Biochemist: The target is Arabidopsis thaliana protein-tyrosine-phosphatase MKP1: ECSKVADHIYVGGDAVAKDKSILKNNGITHILNCVGFICPEYFKSDFCYRSLWLQDSPSEDITSILYDVFDYFEDVREQSGRIFVHCCQGVSRSTSLVIAYLMWREGQSFDDAFQYVKSARGIADPNMGFACQLLQCQKRVHA

The starting antibody Fv is: VH: EVQLVESGGGLVQPGRSLRLSCTASGFTFSGSWMDWVRQAPGKGLEWVAEIRNSKESYYTYYAESVKGRFTISRDDSKSIVYLQMNSLRTEDTALYYCARLFYNYWYMDVWGKGTTVTVSS VL: DIQMTQSPSSVSASVGDRVTITCRASQSVSSYLNWYQQKPGKAPKLLIYYASNLQSGVPSRFSGSGSGTDFTLTISSLQPEDFASYFCQQGYSTPLTFGGGTKVEME

Computed backbone of the complex, before any changes:
Amino acid sequence: ECSKVADHIYVGGDAVAKDKSILKNNGITHILNCVGFICPEYFKSDFCYRSLWLQDSPSEDITSILYDVFDYFEDVREQSGRIFVHCCQGVSRSTSLVIAYLMWREGQSFDDAFQYVKSARGIADPNMGFACQLLQCQKRVHA
Amino acid sequence: EVQLVESGGGLVQPGRSLRLSCTASGFTFSGSWMDWVRQAPGKGLEWVAEIRNSKESYYTYYAESVKGRFTISRDDSKSIVYLQMNSLRTEDTALYYCARLFYNYWYMDVWGKGTTVTVSS
Amino acid sequence: DIQMTQSPSSVSASVGDRVTITCRASQSVSSYLNWYQQKPGKAPKLLIYYASNLQSGVPSRFSGSGSGTDFTLTISSLQPEDFASYFCQQGYSTPLTFGGGTKVEME
Repeated sequence: ECSKVADHIYVGGDAVAKDKSILKNNGITHILNCVGFICPEYFKSDFCYRSLWLQDSPSEDITSILYDVFDYFEDVREQSGRIFVHCCQGVSRSTSLVIAYLMWREGQSFDDAFQYVKSARGIADPNMGFACQLLQCQKRVHA
Repeated sequence: EVQLVESGGGLVQPGRSLRLSCTASGFTFSGSWMDWVRQAPGKGLEWVAEIRNSKESYYTYYAESVKGRFTISRDDSKSIVYLQMNSLRTEDTALYYCARLFYNYWYMDVWGKGTTVTVSS
Repeated sequence: DIQMTQSPSSVSASVGDRVTITCRASQSVSSYLNWYQQKPGKAPKLLIYYASNLQSGVPSRFSGSGSGTDFTLTISSLQPEDFASYFCQQGYSTPLTFGGGTKVEME
């Protein structure tokens, strides 16, 4: 399932990432693949891809890459594009990056950004480590 | 004024090479994707090649009819896109346009006037 | 590759006429269908993008409609400067492909 979680941001799993018609019908221009070691860039000539190598583990450090991800989301917004962010299931890794972005861009608390994303995608469920990391960096992201 | 100007066309024999140039002005060239499209005499338009910007690692894509023979490249410091055409064939005879591609909906919003390539013995 | 079929291949019309040109894709292209005008000896000029959006500077007598496989370009009241060839182009899948064109000429 492909969920719109912000004006220019969509989230889903590998099943959507493999389906060009779903991506095109949602006007997707850019794809952020959180699991480059598992999922290939299925339609490289038809979209703009960026790949990350994130494990769904509480010990995975996502804070070190957040501002690179924010820059990419902003680049897409400035170009009037739409970005599809995915991992395997669209539950933890991809949703955590979007939650962080809303915290940074909209000034939302972790709880508010999470509830916003969860209202758009009910299965959103960052792992405990990602949730803790985002809570810990909230002051810095809001600065 | 946004403008694209092609040059380098001419009459060449089959099997020879030719390099086309397209000079851009009036926009941020380095952020744009650039395409070549050709039109054979009395015929329709055929997409030939595309080069993306630096954020897309300058990836290039080609029509099957020219893959392996043509090479698209760019020089962002000079705002020029090139098309190196090797092993030319008579069916490559066409007016060659350079165009700026807008990737959101994959349309070409700026076109040059074209440069003519004639391949005949 | 997605084949684009235009009809008619030519049409004779008078100033003031309503002209309709159709474009059919061999498979669904969603709304990724663009229209261009080309006058003799000139480069193509974008008229319509994403099926129905009018490009800046294009007169409002031009309009586009359709989705999926069937698309239409309409000129509501033909003007002298509209005698030209018109091409559709799909933006759904690489390689980008164009229709064969429709020549609108003076009756």

Structural biologist: All structures and binding outcomes here are computed rather than measured.

Biochemist: Numbering each chain sequentially, take methionine in place of heavy-chain Arg52, with leucine and arginine in place of light-chain Ser30 and Tyr92. Is predicted affinity enhanced?

Structural biologist: No, greatly diminished. Arg52 loses hydrogen bonds to the backbone of target Ser45 and Phe47, which methionine's side chain cannot make. Originally, Ser30 also bonds to target Asn25, and Tyr92 lies against target Lys20 and Lys24. No reliable binding arrangement emerges, so the start remains the baseline.

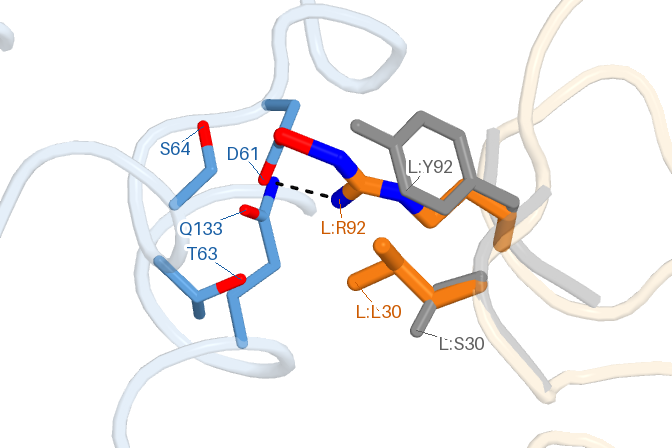
Arginine and leucine in place of light-chain Tyr92 and Ser30, old binder overlaid on the new pose, with old side chains gray, new orange, and target Asp61, Thr63, Ser64 and Gln133 blue. In every panel, a dashed line is a polar contact in that particular model; the text goes by what most predictions agree on, which may be fewer bonds.

Biochemist: Do tyrosine and glutamate in place of heavy-chain Glu56 and Tyr105 hurt or help?

Structural biologist: They hurt predicted binding badly. Glu56 rests on target Cys48 and forms a salt bridge with target Arg50, whereas Tyr105 has no stable contact. Losing that charge pair may matter, but the new complex is too uncertain to tell.

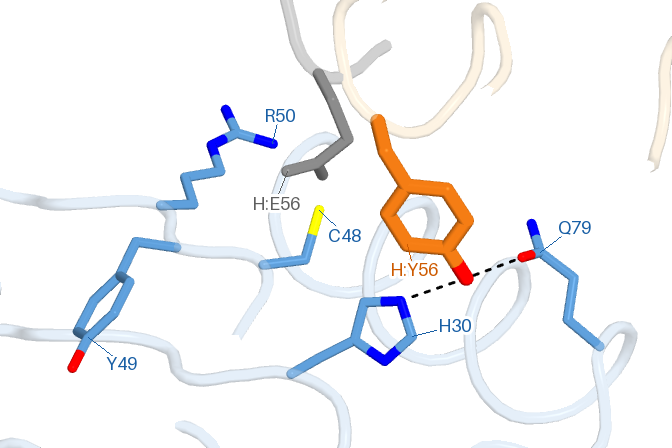
Tyrosine in place of heavy-chain Glu56, with target Cys48, Tyr49 and Arg50.

Biochemist: What is your verdict on lysine, methionine and glutamate in place of heavy-chain Ser54, Leu101 and Tyr105?

Structural biologist: Favourable; predicted binding rises, and this becomes the baseline. None of these positions steadily touches MKP1, so the cause is unclear. Elsewhere, heavy-chain Arg52 gains a bond to target Lys44's backbone, and heavy-chain Tyr103 shifts its packing toward target Cys48. Glu105 is tolerated here, casting suspicion on Tyr56 in the previous design.

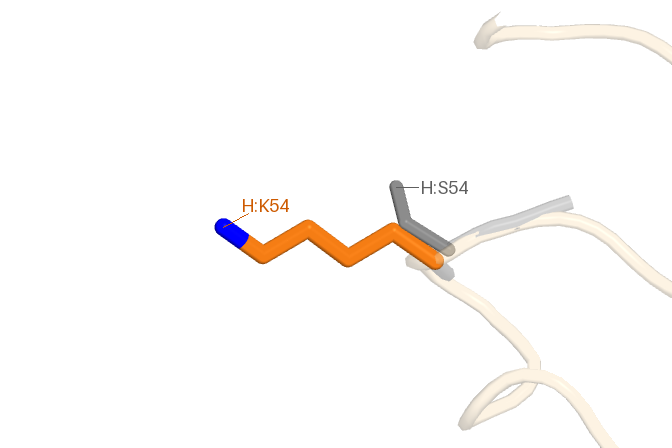
Lysine in place of heavy-chain Ser54.

Biochemist: Would tryptophan in place of heavy-chain Tyr59, with aspartate and glutamine in place of light-chain Ser30 and Ser93, outcompete the baseline?

Structural biologist: No, it is expected to lose heavily. Tyr59 only grazes target Lys44, while the serines hydrogen-bond to target Asn25 and Lys20. Larger side chains may fit poorly, but the antibody's placement is unreliable and no replacement is isolated.

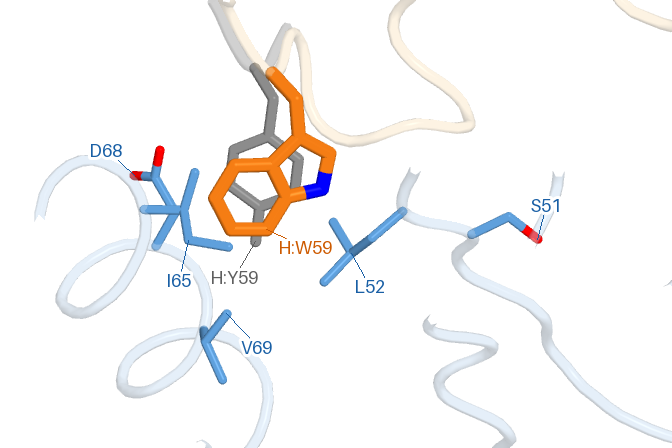
Tryptophan in place of heavy-chain Tyr59, old binder overlaid on the new pose, with target Ser51, Leu52 and Asp68.

Biochemist: Leucine and histidine in place of heavy-chain Met101 and Asn104, with tryptophan in place of light-chain Tyr50, leave binding about equal. True or false?

Structural biologist: True, as modelled, so the baseline stays. Like asparagine, His104 touches target Thr29 and bonds to target Gln79's backbone, but it trades a bond to target Ser80 for packing, perhaps an even exchange. Trp50 merely brushes target Lys24, and Leu101 makes no lasting contact.

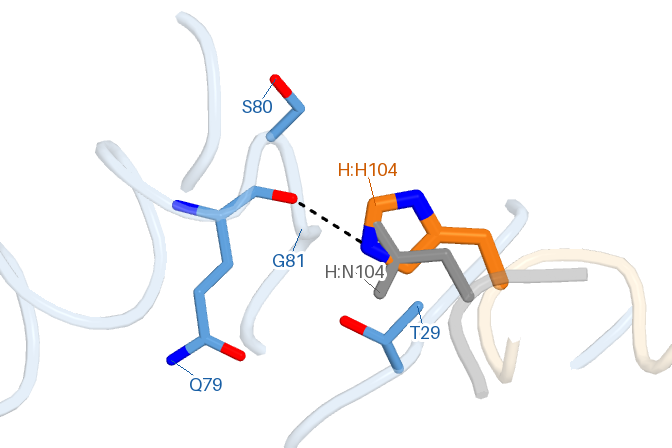
Histidine in place of heavy-chain Asn104, with target Thr29, Gln79 and Ser80.

Biochemist: Do valine, serine and isoleucine in place of heavy-chain Arg52, Glu56 and Tyr59, plus histidine in place of light-chain Ser93, enhance affinity?

Structural biologist: No, predicted affinity falls sharply. Valine cannot reproduce arginine's bonds to the backbone of target Lys44, Ser45 and Phe47. Contacts with target Cys48 and Lys20 are also at stake, and without a trustworthy structure the blame stays unassigned.

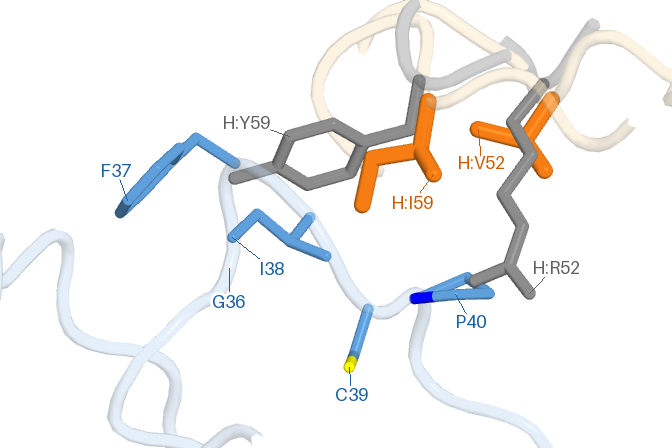
Valine and isoleucine in place of heavy-chain Arg52 and Tyr59, old binder overlaid on the new pose, with target Phe37, Ile38 and Pro40.

Biochemist: Take tyrosine, leucine and histidine in place of heavy-chain Ser57, Met101 and Asn104, with phenylalanine in place of light-chain Leu96. Does that hurt or help?

Structural biologist: It helps predicted binding slightly and becomes the baseline. Tyr57 reaches target Arg50, which serine did not, and His104 again settles against target Ser80. Leu101 and Phe96 have no steady partners. Aromatic rings pack well against arginine, so Tyr57 plausibly contributes, though it is not isolated.

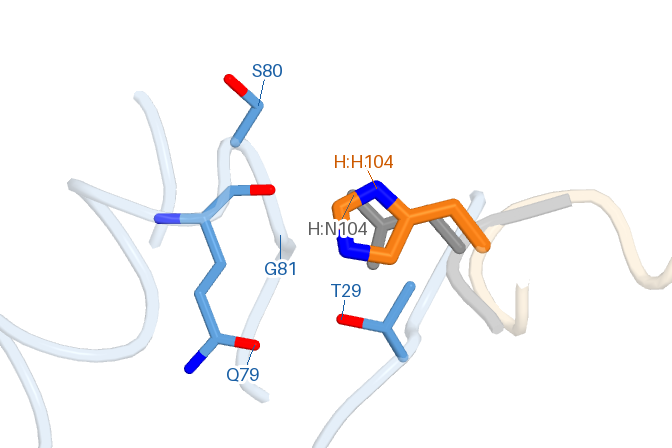
Histidine in place of heavy-chain Asn104, with target Thr29, Gln79, Ser80 and Gly81.

Biochemist: Your verdict on tryptophan in place of heavy-chain Tyr61?

Structural biologist: Neutral; predicted binding is flat, and tyrosine stays. Either ring at this framework position covers target Lys44 and Ser45. Tyrosine's bond to the Lys44 backbone disappears, while heavy-chain Tyr59 gains one to that lysine, possibly compensating.

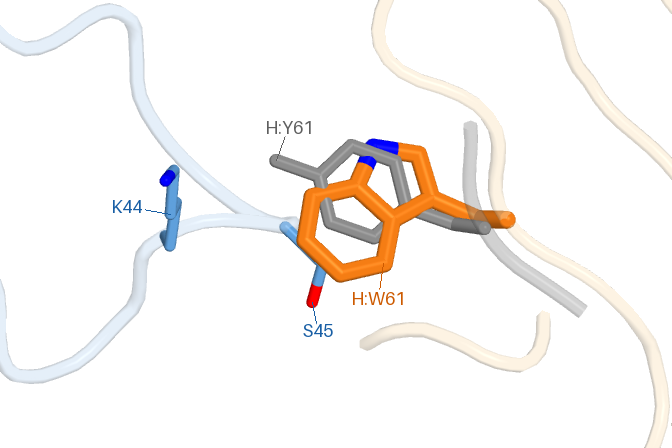
Tryptophan in place of heavy-chain Tyr61, with target Lys44 and Ser45.

Biochemist: Would histidine in place of heavy-chain Phe102, with leucine in place of light-chain Phe96, outcompete the baseline?

Structural biologist: Plausibly not; the predictions look evenly matched, and the baseline holds. Both sit in CDR3 loops, yet neither steadily engages MKP1 before or after.

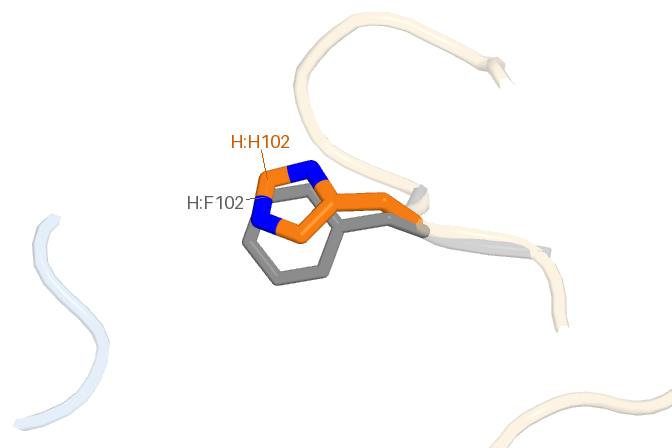
Histidine in place of heavy-chain Phe102.

Biochemist: Tyrosine in place of light-chain Ser31 binds about as well as the baseline. True or false?

Structural biologist: True, by prediction, and it is not kept. Even the larger ring finds no stable target partner from this CDR-L1 position.

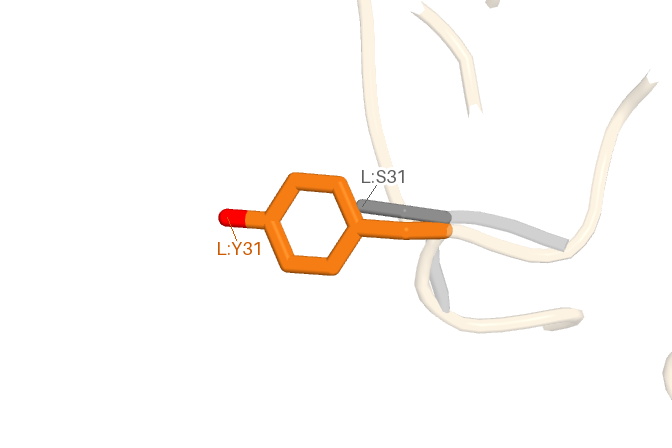
Tyrosine in place of light-chain Ser31.

Biochemist: Do tryptophan and leucine in place of light-chain Thr94 and Phe96 enhance affinity?

Structural biologist: No, computed affinity is much diminished. Trp94 still touches target Ser45 and bonds through its backbone to target Asp46, but threonine's side-chain hydrogen bonds to both vanish. Since Leu96 has already appeared in a neutral design, the missing hydroxyl or added bulk at 94 is the likelier cause.

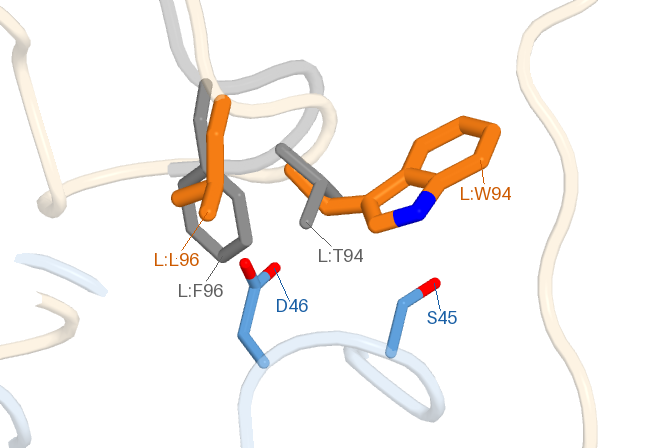
Tryptophan and leucine in place of light-chain Thr94 and Phe96, with target Ser45 and Asp46.

Biochemist: Do tryptophan and aspartate in place of heavy-chain Tyr61 and Glu64 hurt or help?

Structural biologist: They help slightly in the prediction, and both carry forward. Trp61 again keeps the packing on target Lys44 and Ser45 while giving up a hydrogen bond. It is neutral alone, so Asp64 seems to tip the balance, though it has no target contact to explain why.

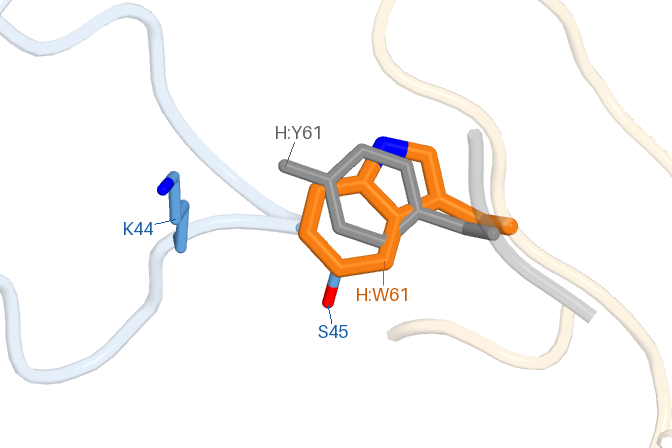
Tryptophan in place of heavy-chain Tyr61, beside target Lys44 and Ser45.

Biochemist: Your verdict on phenylalanine in place of heavy-chain Met108, with aspartate, threonine and leucine in place of light-chain Ser28, Ser30 and Phe96?

Structural biologist: Favourable; modelled binding rises, giving a new baseline. Thr30, with its extra methyl group, packs against target Asn25 where serine hydrogen-bonded, and light-chain Tyr92 gains packing on target Ser21. The other replacements lack steady contacts, but credit belongs to the set.

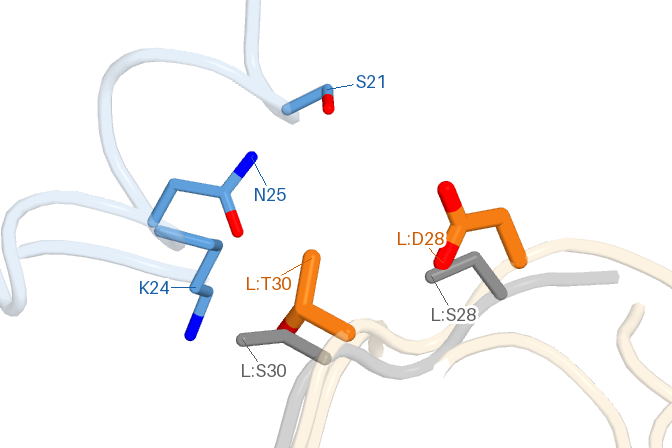
Threonine and aspartate in place of light-chain Ser30 and Ser28, with target Ser21, Lys24 and Asn25.

Biochemist: Would phenylalanine in place of heavy-chain Glu56, with tyrosine and asparagine in place of light-chain Thr30 and Thr94, outcompete the baseline?

Structural biologist: No, it is predicted to lose by far. In the baseline, Glu56 meets target Cys48, Thr30 meets target Asn25, and Thr94 bonds to target Ser45 and Asp46. Added bulk and altered hydrogen bonding may disrupt these, but no dependable structure shows how.

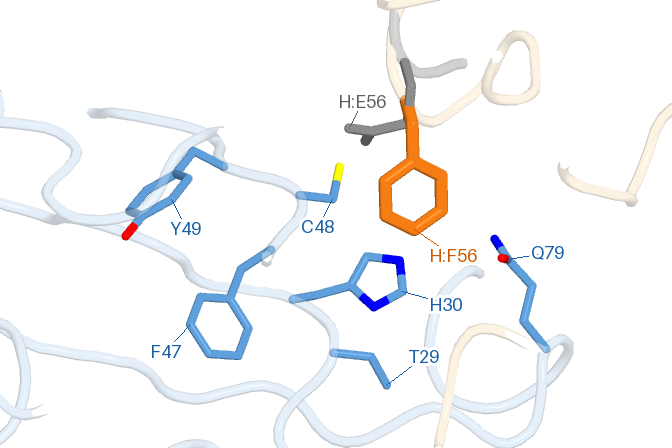
Phenylalanine in place of heavy-chain Glu56, with target His30, Phe47 and Cys48.

Biochemist: Which design is best overall?

Structural biologist: The current baseline, predicted to bind far better than the start. It carries heavy-chain Lys54, Tyr57, Trp61, Asp64, His104, Glu105 and Phe108, plus light-chain Asp28 and Thr30: VH: EVQLVESGGGLVQPGRSLRLSCTASGFTFSGSWMDWVRQAPGKGLEWVAEIRNKKEYYYTWYADSVKGRFTISRDDSKSIVYLQMNSLRTEDTALYYCARLFYHEWYFDVWGKGTTVTVSS VL: DIQMTQSPSSVSASVGDRVTITCRASQDVTSYLNWYQQKPGKAPKLLIYYASNLQSGVPSRFSGSGSGTDFTLTISSLQPEDFASYFCQQGYSTPLTFGGGTKVEME

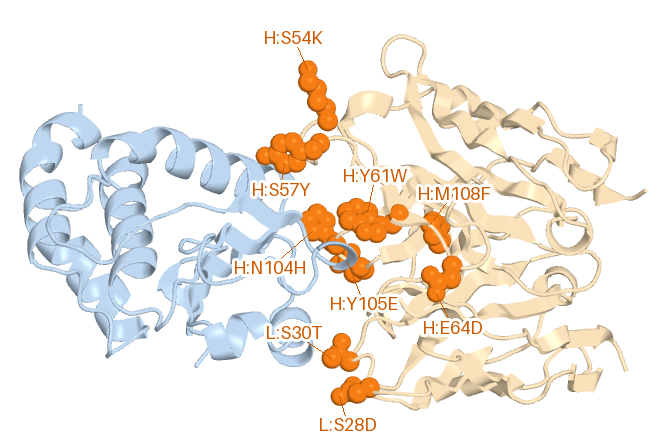
The final complex, target pale blue and binder pale orange, with side chains that differ from the start as orange spheres.

Biochemist: What does this target want from a binder?

Structural biologist: The predictions favour hydrogen bonds to the target's Lys44 to Phe47 stretch, from arginine at heavy-chain 52 and threonine at light-chain 94. Around these they favour aromatic packing by heavy-chain Trp33, Tyr59, Trp61, Tyr103 and Trp106, with light-chain Tyr32 and Tyr92 against target Lys24. Heavy-chain Lys55 pairs with target Asp75, and heavy-chain 104 accepts asparagine or histidine. Small hydroxyl side chains suit light-chain 30 and 93.

They disfavour bulk at light-chain 94, aromatics at heavy-chain 56 and losing heavy-chain Arg52, though each warning comes from combined replacements.